# Mutational analysis of a minibinder against a VapC-type toxin

The target was a VapC-type toxin from the TACK group.

Target sequence: MKYVLDSSAIINLISILGNKSIDLFKESLTSNLAYYKIGNFLWKMGREDLIKDFLNVLKFIHVESVNLNEEVLAIAIKEKLTYYDATYLFLSRKYNVTLVSDDKDLINKGAKKSSEVTL

Starting binder: ERARIERRIARFSRALAATKQRARELVAEGGPGAERELRQVNQLIKLIAAIIPYDLRQLEAQIKKEAQ

Backbone model:
Amino acid sequence: MKYVLDSSAIINLISILGNKSIDLFKESLTSNLAYYKIGNFLWKMGREDLIKDFLNVLKFIHVESVNLNEEVLAIAIKEKLTYYDATYLFLSRKYNVTLVSDDKDLINKGAKKSSEVTL
Amino acid sequence: ERARIERRIARFSRALAATKQRARELVAEGGPGAERELRQVNQLIKLIAAIIPYDLRQLEAQIKKEAQ
């Protein structure tokens, strides 16, 4: 297990790596929050027909349900992040793996940009 | 904002072309391993091909916004 990905990283890694993104996804985890962001993205695109295709790609990423968590809230307060962003930082620290995100607030807390990830 | 969307479209367009090329290579290779990878690659092609028209609509909206 090498990476925690937020939803921005998942989408942007597809744009950067194309088919090679699947190999990276197999070594990665994300929060169940990413499903909500991707669901909203499908809704914005008007492409509800692609939900199964997205699910089939996402199945290579290990998904962890974090929900309401005392440690996440403590991180959010300490780091001055939203609870959503703190969830990904929490997972990165819990598993001692690199967080990949293109969100500037997470980059400021040490996340690696998707463009900086190598296979 | 306009330039950011243009760069994103360019990245997805390059990824689409590269992913289609990988699909052609897998068709030529054949066999159960190649067929399994080809199904994954075809799903990515569908996703990337859908994102590009969406990003083009966002670009058009941004150009109109900046013209006002």
């Amino acid at each position: 297990m090498k990476y925690v990905l937020d939803s921005s990283a998942i989408i942007n890694l597809i744009s950067i790596l194309g088919n090679k993104s699947i190999d990276l996804f197999k070594e990665s985890l994300t929060s169940n929050l990413a499903y909500y962001k991707i669901g909203n993205f499908l809704w914005k695109m008007g492409r509800e027909d692609l939900i199964k295709d997205f699910l089939n790609v996402l199945k290579f990423i290990h998904v962890e349900s974090v929900n309401l968590n005392e440690e996440v809230l403590a991180i959010a307060i300490k780091e001055k992040l939203t609870y959503y962003d703190a969830t990904y930082l929490f997972l990165s620290r819990k598993y001692n793996v690199t967080l990949v995100s293109d969100d500037k607030d997470l980059i400021n807390k040490g996340a690696k940009k998707s463009s900086e990830v190598t296979l | 904002e306009r330039a950011r969307i243009e760069r994103r479209i360019a990245r997805f367009s390059r990824a689409l072309a590269a992913t289609k090329q990988r699909a052609r290579e897998l068709v030529a290779e054949g066999g159960p391993g190649a067929e399994r990878e080809l199904r994954q690659v075809n799903q990515l092609i569908k996703l990337i091909a859908a994102i590009i028209p969406y990003d083009l609509r966002q670009l058009e909206a941004q150009i109109k916004k900046e013209a006002q």

All structures and binding outcomes here were predicted by computation, and none was tested experimentally.

## Trial 1: Leu47→Ile

Leu47, in the binder's second helix, lay against target Leu50, Asp53, Phe54 and Val57. With isoleucine there, binding was predicted to be better, and the variant became the incumbent, the design on which later trials were built. Ile47 kept these partners except Leu50, while binder Lys46 drew away from target Asp53. The branched side chain may have suited this largely nonpolar patch, though the contacts alone did not explain the gain.

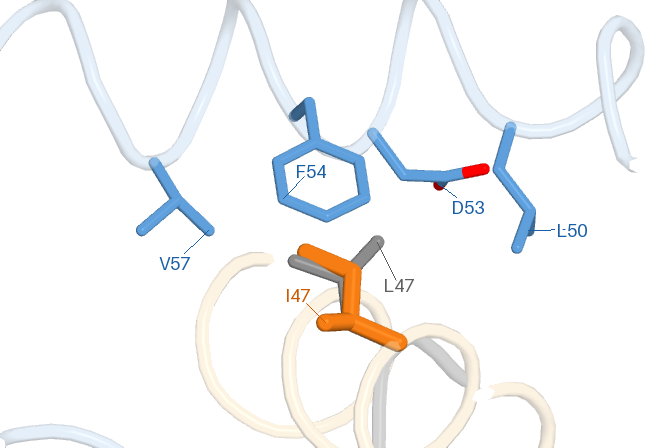
Leu47→Ile beside target Leu50, Asp53, Phe54 and Val57, with the old side chain gray, the new one orange and target residues blue. In every panel, a dashed line is a polar contact in that particular model; only those that persist from model to model count as bonds in the text.

## Trial 2: Val41→Ile + Ile51→Leu

In the same helix, Val41 grazed target Asn19 and Ile51 rested on target Phe41. Together, the mutations severely impaired predicted binding. Ile41 pressed on Asn19 and Leu51 additionally reached target Ile11 and Met45, but binder Arg11 lost its hydrogen bond to target Ser15. The new shapes may have shifted the binder's seating.

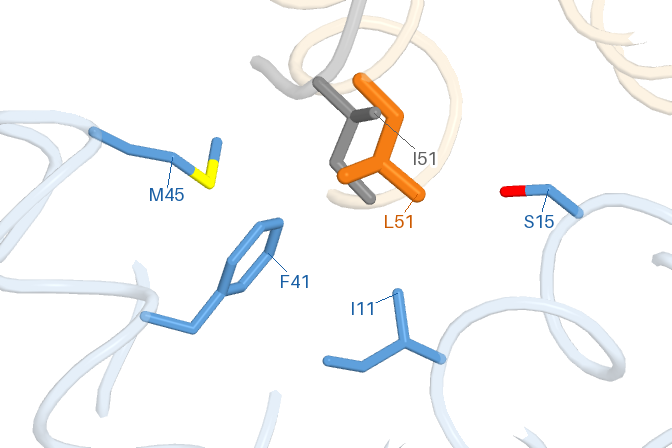
Ile51→Leu with target Ile11, Ser15, Phe41 and Met45.

## Trial 3: Ala18→Met + Ala50→Gly

Ala18, in the first helix, only brushed target Asn19, while Ala50, in the second, met target Arg47. Predicted binding went up, and both mutations were carried forward. Met18 reached target Leu17, Gly50 made little contact, and binder Lys46 returned to target Asp53. Either the added nonpolar contact or a closer approach at glycine could have been responsible.

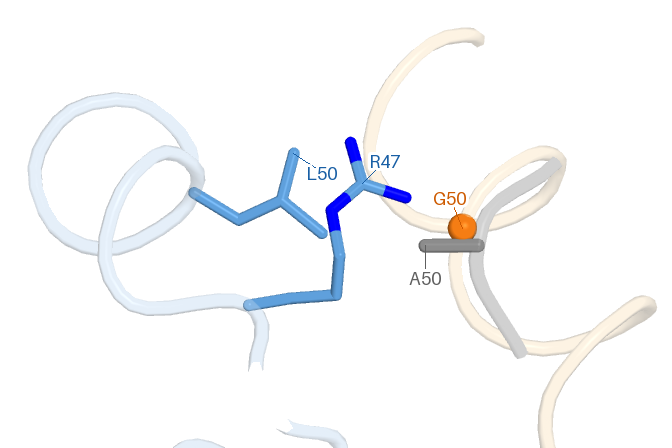
Ala50→Gly with target Arg47 and Leu50.

## Trial 4: Phe12→Tyr + Arg57→Leu

Phe12, in the first helix, touched target Ser15, and Arg57, in the second, hydrogen-bonded to the backbone of target Met45. The change seemed to hurt modelled binding badly. Tyr12 stayed on Ser15, but Leu57 found no stable partner, and binder Tyr54 left target Phe41 and Lys44. Leucine cannot donate a side-chain hydrogen bond, so this end of the interface may have lost an anchor.

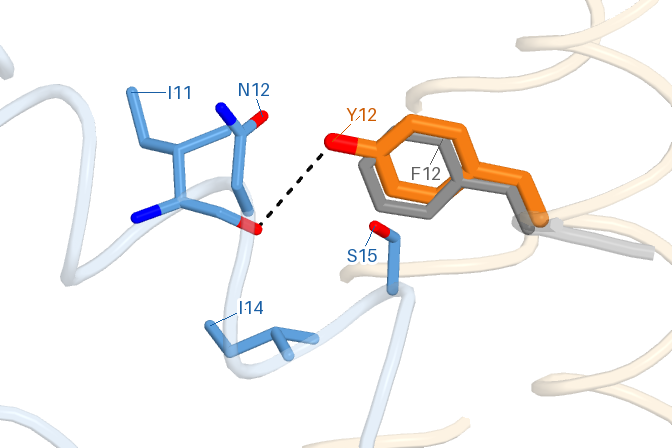
Phe12→Tyr with target Ile11, Asn12, Ile14 and Ser15.

## Trial 5: Lys46→Tyr

Lys46 lay alongside target Asp53. Carrying tyrosine, the modelled complex appeared about as stable as the incumbent, which was retained. Tyr46 also lay against Asp53, suggesting that a positive charge was dispensable here.

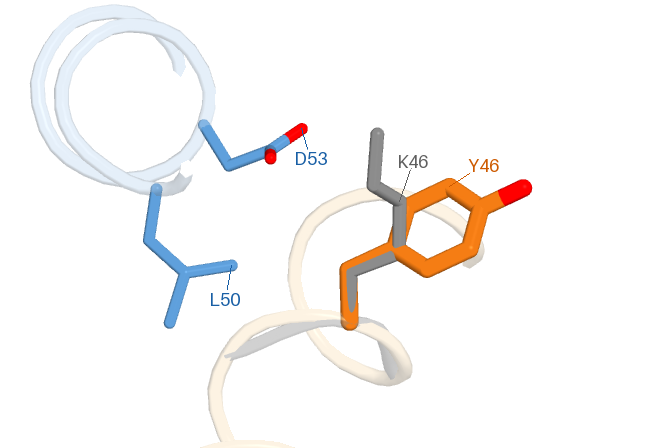
Lys46→Tyr with target Leu50 and Asp53.

## Trial 6: Ile47→Ala + Ile51→Phe

Ile47 covered target Asp53, Phe54 and Val57, and Ile51 met target Phe41. With both replaced, the binder's predicted hold loosened drastically. No reliable binding arrangement emerged, so new contacts could not be assigned. Alanine may have left a gap, or the phenylalanine ring may have crowded the interface.

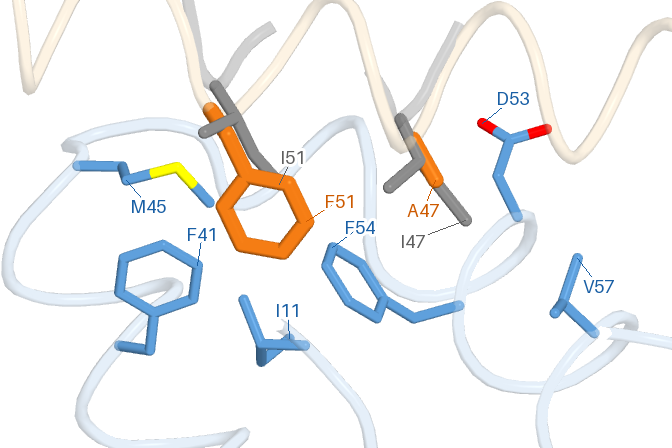
Ile47→Ala + Ile51→Phe laid onto the earlier design's pose, with target Phe41, Met45, Asp53, Phe54 and Val57.

## Trial 7: Arg22→His + Arg57→Phe

Arg22, in the first helix, leaned on target Asn19, while Arg57 bonded to the backbone of target Met45. After these mutations, binding was expected to be poorer. His22 preserved the Asn19 contact, but Phe57 made no lasting contact, and binder Leu44 lost target Val57. The missing backbone hydrogen bond was again a plausible cause, although histidine could have contributed.

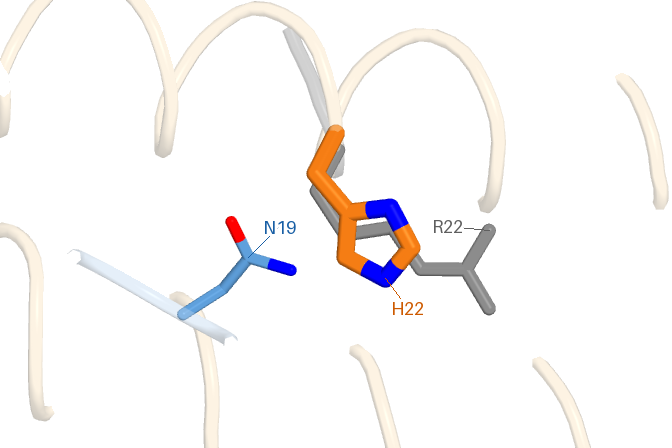
Arg22→His with target Asn19.

## Trial 8: Tyr54→Ile

Tyr54, in the second helix, spanned target Phe41, Lys44 and Met45. Introducing isoleucine greatly impaired predicted binding. Ile54 exchanged Lys44 for target Arg47, and binder Ile51 slipped off Phe41; a new hydrogen bond from the backbone of binder Gly50 to Arg47 did not compensate. The broad aromatic ring probably covered this surface in a way that a shorter, branched side chain could not.

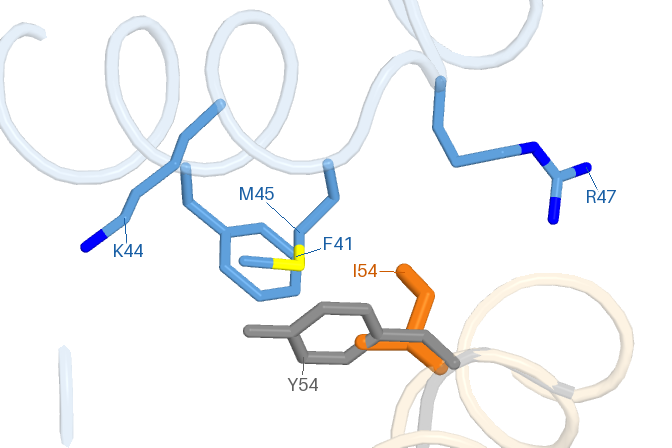
Tyr54→Ile with target Phe41, Lys44, Met45 and Arg47.

## Trial 9: Leu44→Met

Leu44, in the second helix, sat among target Ile14, Asn19, Ile22 and Val57. With methionine, predicted binding stayed flat, and leucine was kept. Met44 retained those neighbors and added target Gly18, while binder Thr19 lost its hydrogen bond to the Asn19 backbone. A flexible nonpolar side chain of similar size apparently served equally well.

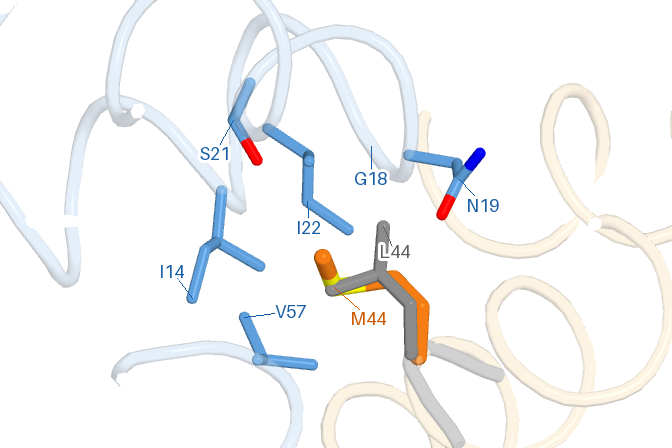
Leu44→Met with target Ile14, Gly18, Asn19, Ile22 and Val57.

## Trial 10: Gln40→Val + Lys46→Arg

Gln40, in the second helix, touched target Phe60, and Lys46 touched target Asp53. The change seemed to help predicted binding, and this variant became the incumbent. Val40 contacted target Ile22 as well as Phe60, placing a nonpolar group on a nonpolar surface, and Arg46 formed a salt bridge with Asp53. This trial alone could not apportion the gain.

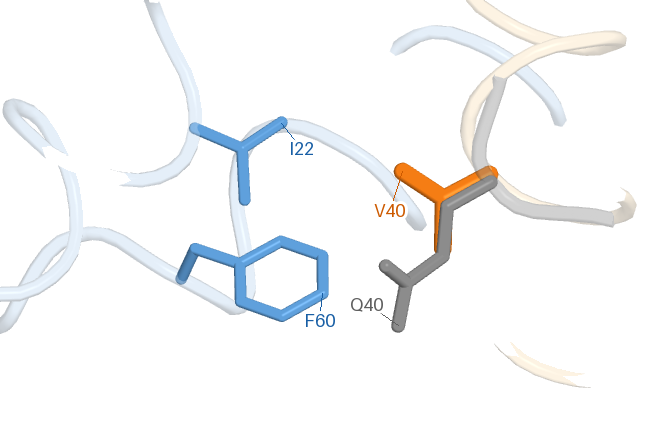
Gln40→Val with target Ile22 and Phe60.

## Trial 11: Arg8→Trp + Phe12→Thr

In the first helix, Arg8 hydrogen-bonded to target Asn12 and Phe12 rested on target Ser15. Carrying both mutations, the modelled complex appeared as stable as the incumbent, and neither was adopted. Trp8 lay on target Asn12 and Ile16, Thr12 remained on Ser15, and binder Arg11 and Ala15 moved from Ser15 to Ile16. New nonpolar contact may have offset the lost hydrogen bonds.

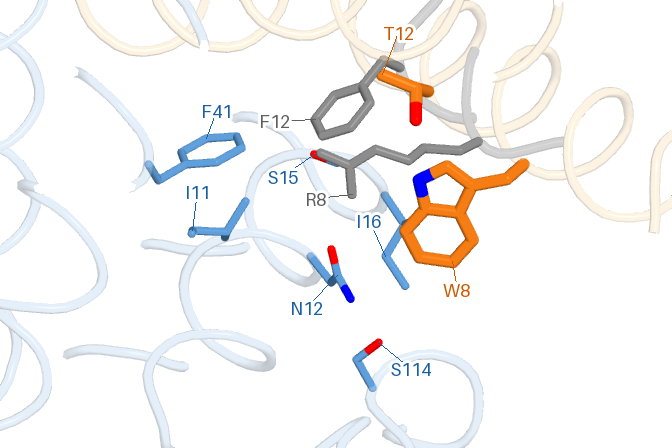
Arg8→Trp + Phe12→Thr with target Ile11, Asn12, Ser15 and Ile16.

## Trial 12: Gly50→Phe + Ile51→Val

Gly50 skimmed target Met45, Arg47 and Leu50, while Ile51 now engaged both target Phe41 and Met45. With these mutations, the predicted hold loosened sharply. Phe50 contacted all of those residues, but Val51 was left nearly without contact, and binder Arg8 and Arg11 lost their hydrogen bonds. The ring may have displaced the binder, or valine may have been too short to maintain the fit.

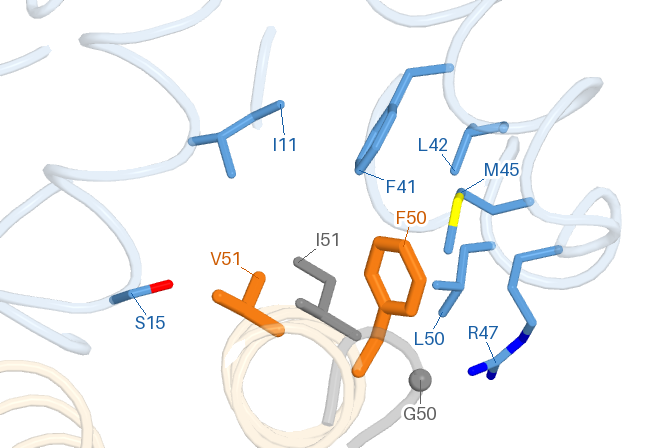
Gly50→Phe + Ile51→Val with target Phe41, Met45, Arg47 and Leu50.

## Trial 13: Arg8→Leu + Leu44→Ala

Arg8 bonded to target Asn12, and Leu44 occupied the patch around target Ile14, Ile22 and Val57. Binding of the double mutant was expected to be much poorer, and the binder could not be placed with confidence. Since Arg8 had been replaced without net cost in trial 11, the emptied space at position 44 was the likelier cause.

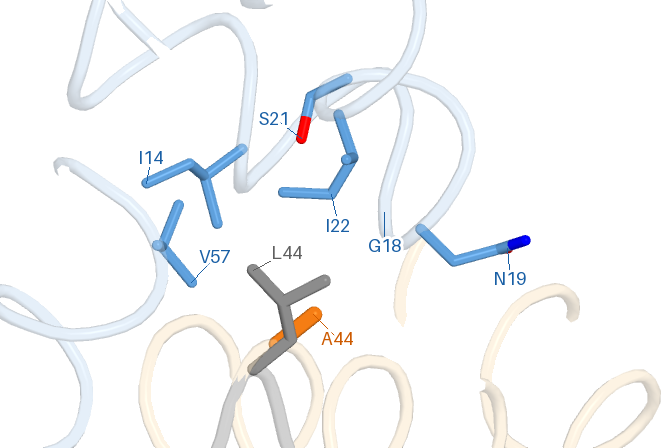
Leu44→Ala with target Ile14, Asn19, Ile22 and Val57.

## Trial 14: Ala15→Lys + Arg57→Ile

Binder Ala15, in the first helix, faced target Ser15, and Arg57 bonded to the backbone of target Met45. The mutations impaired predicted binding. Lys15 extended along the target from Ser15 to Gly18, but binder Arg11 and Thr19 lost their hydrogen bonds, and Ile57 had no steady partner. Both crowding by lysine and the loss of Arg57 were possible explanations.

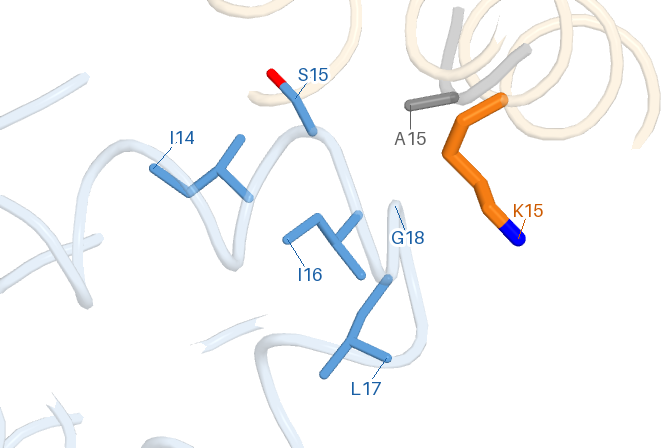
Ala15→Lys with target Ile14, Ser15, Ile16, Leu17 and Gly18.

## Trial 15: Ala15→Ser + Leu44→Ala

Ala15 touched target Ser15, while Leu44 contacted target Ile14, Asn19, Ile22 and Val57. Predicted binding went down steeply. The new serine hydrogen-bonded to the backbone of target Ser15 and Ile16, but Ala44 reached only target Gly18, and binder Arg11 and Thr19 again lost their hydrogen bonds. As in trial 13, alanine was probably too small for the nonpolar patch, although it was never tested alone.

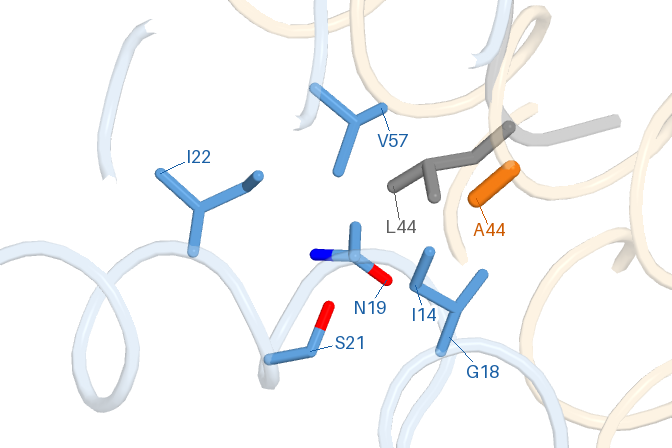
Leu44→Ala with target Ile14, Gly18, Asn19, Ile22 and Val57.

## Trial 16: Arg46→Lys

Arg46 formed a salt bridge with target Asp53. Restoring lysine seemed to do essentially nothing to predicted binding, and arginine was retained. Lys46 touched Asp53 without forming the bridge. This implied that the gain in trial 10 came mainly from Val40.

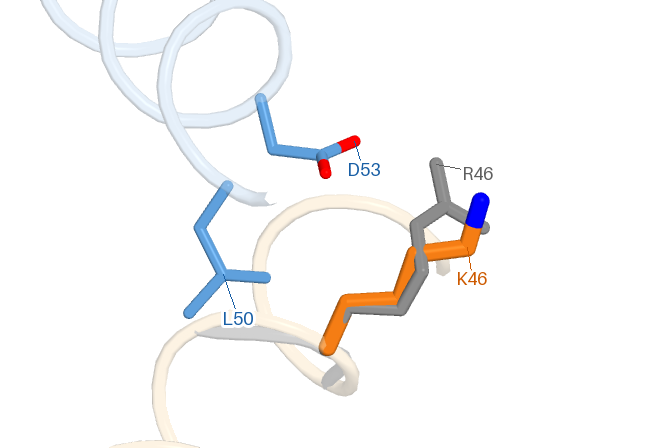
Arg46→Lys with target Leu50 and Asp53.

## Trial 17: Leu44→Tyr + Arg57→Pro

Leu44 lay among target Ile14, Asn19, Ile22 and Val57, and Arg57 bonded to the backbone of target Met45. Carrying these mutations, the modelled complex appeared far less stable than the incumbent. Tyr44 kept leucine's neighbors and hydrogen-bonded to target Ser21, but Pro57 made no steady contact, and binder Ile51 lost Met45. Proline may have distorted the helix besides removing the backbone bond, and tyrosine may have been too bulky.

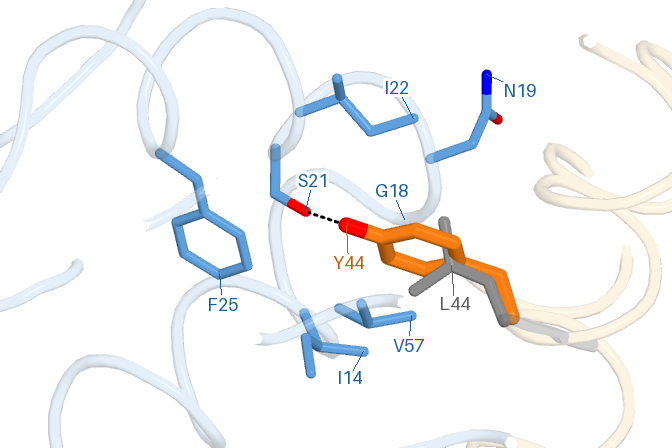
Leu44→Tyr with target Ile14, Asn19, Ser21, Ile22 and Val57.

## The final design

The best design was that of trial 10, carrying Ala18→Met + Gln40→Val + Lys46→Arg + Leu47→Ile + Ala50→Gly. It was predicted to bind far better than the starting design, through a confidently modelled interface.

Final binder: ERARIERRIARFSRALAMTKQRARELVAEGGPGAERELRVVNQLIRIIAGIIPYDLRQLEAQIKKEAQ

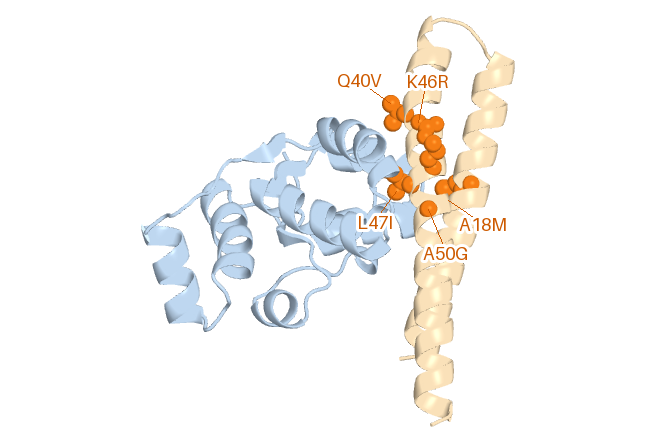
The whole final complex, with the target pale blue, the binder pale orange and side chains that differ from the start shown as orange spheres.

## What the target wants from a binder

The predictions favored a closely fitted nonpolar face on the binder's second helix: valine at 40 against target Ile22 and Phe60, leucine or methionine at 44 against target Ile14, Ile22 and Val57, and isoleucine at 47 against target Phe54 and Val57. Further along, they favored Ile51 and the ring of Tyr54 over target Phe41 and Met45, a small residue at 50, and Arg57 bonding to the target's Met45 backbone. Position 46 accepted lysine, arginine or tyrosine. The first helix supplied hydrogen bonds to target Asn12, Ser15 and Asn19, but tolerated some rearrangement.

The predictions argued against replacing Tyr54 with isoleucine and, less certainly because the mutations came in pairs, against alanine at 44 or 47, bulk at 50, reshaping Ile51, or a nonpolar residue at 57. Added contacts often brought no predicted benefit when established ones were lost.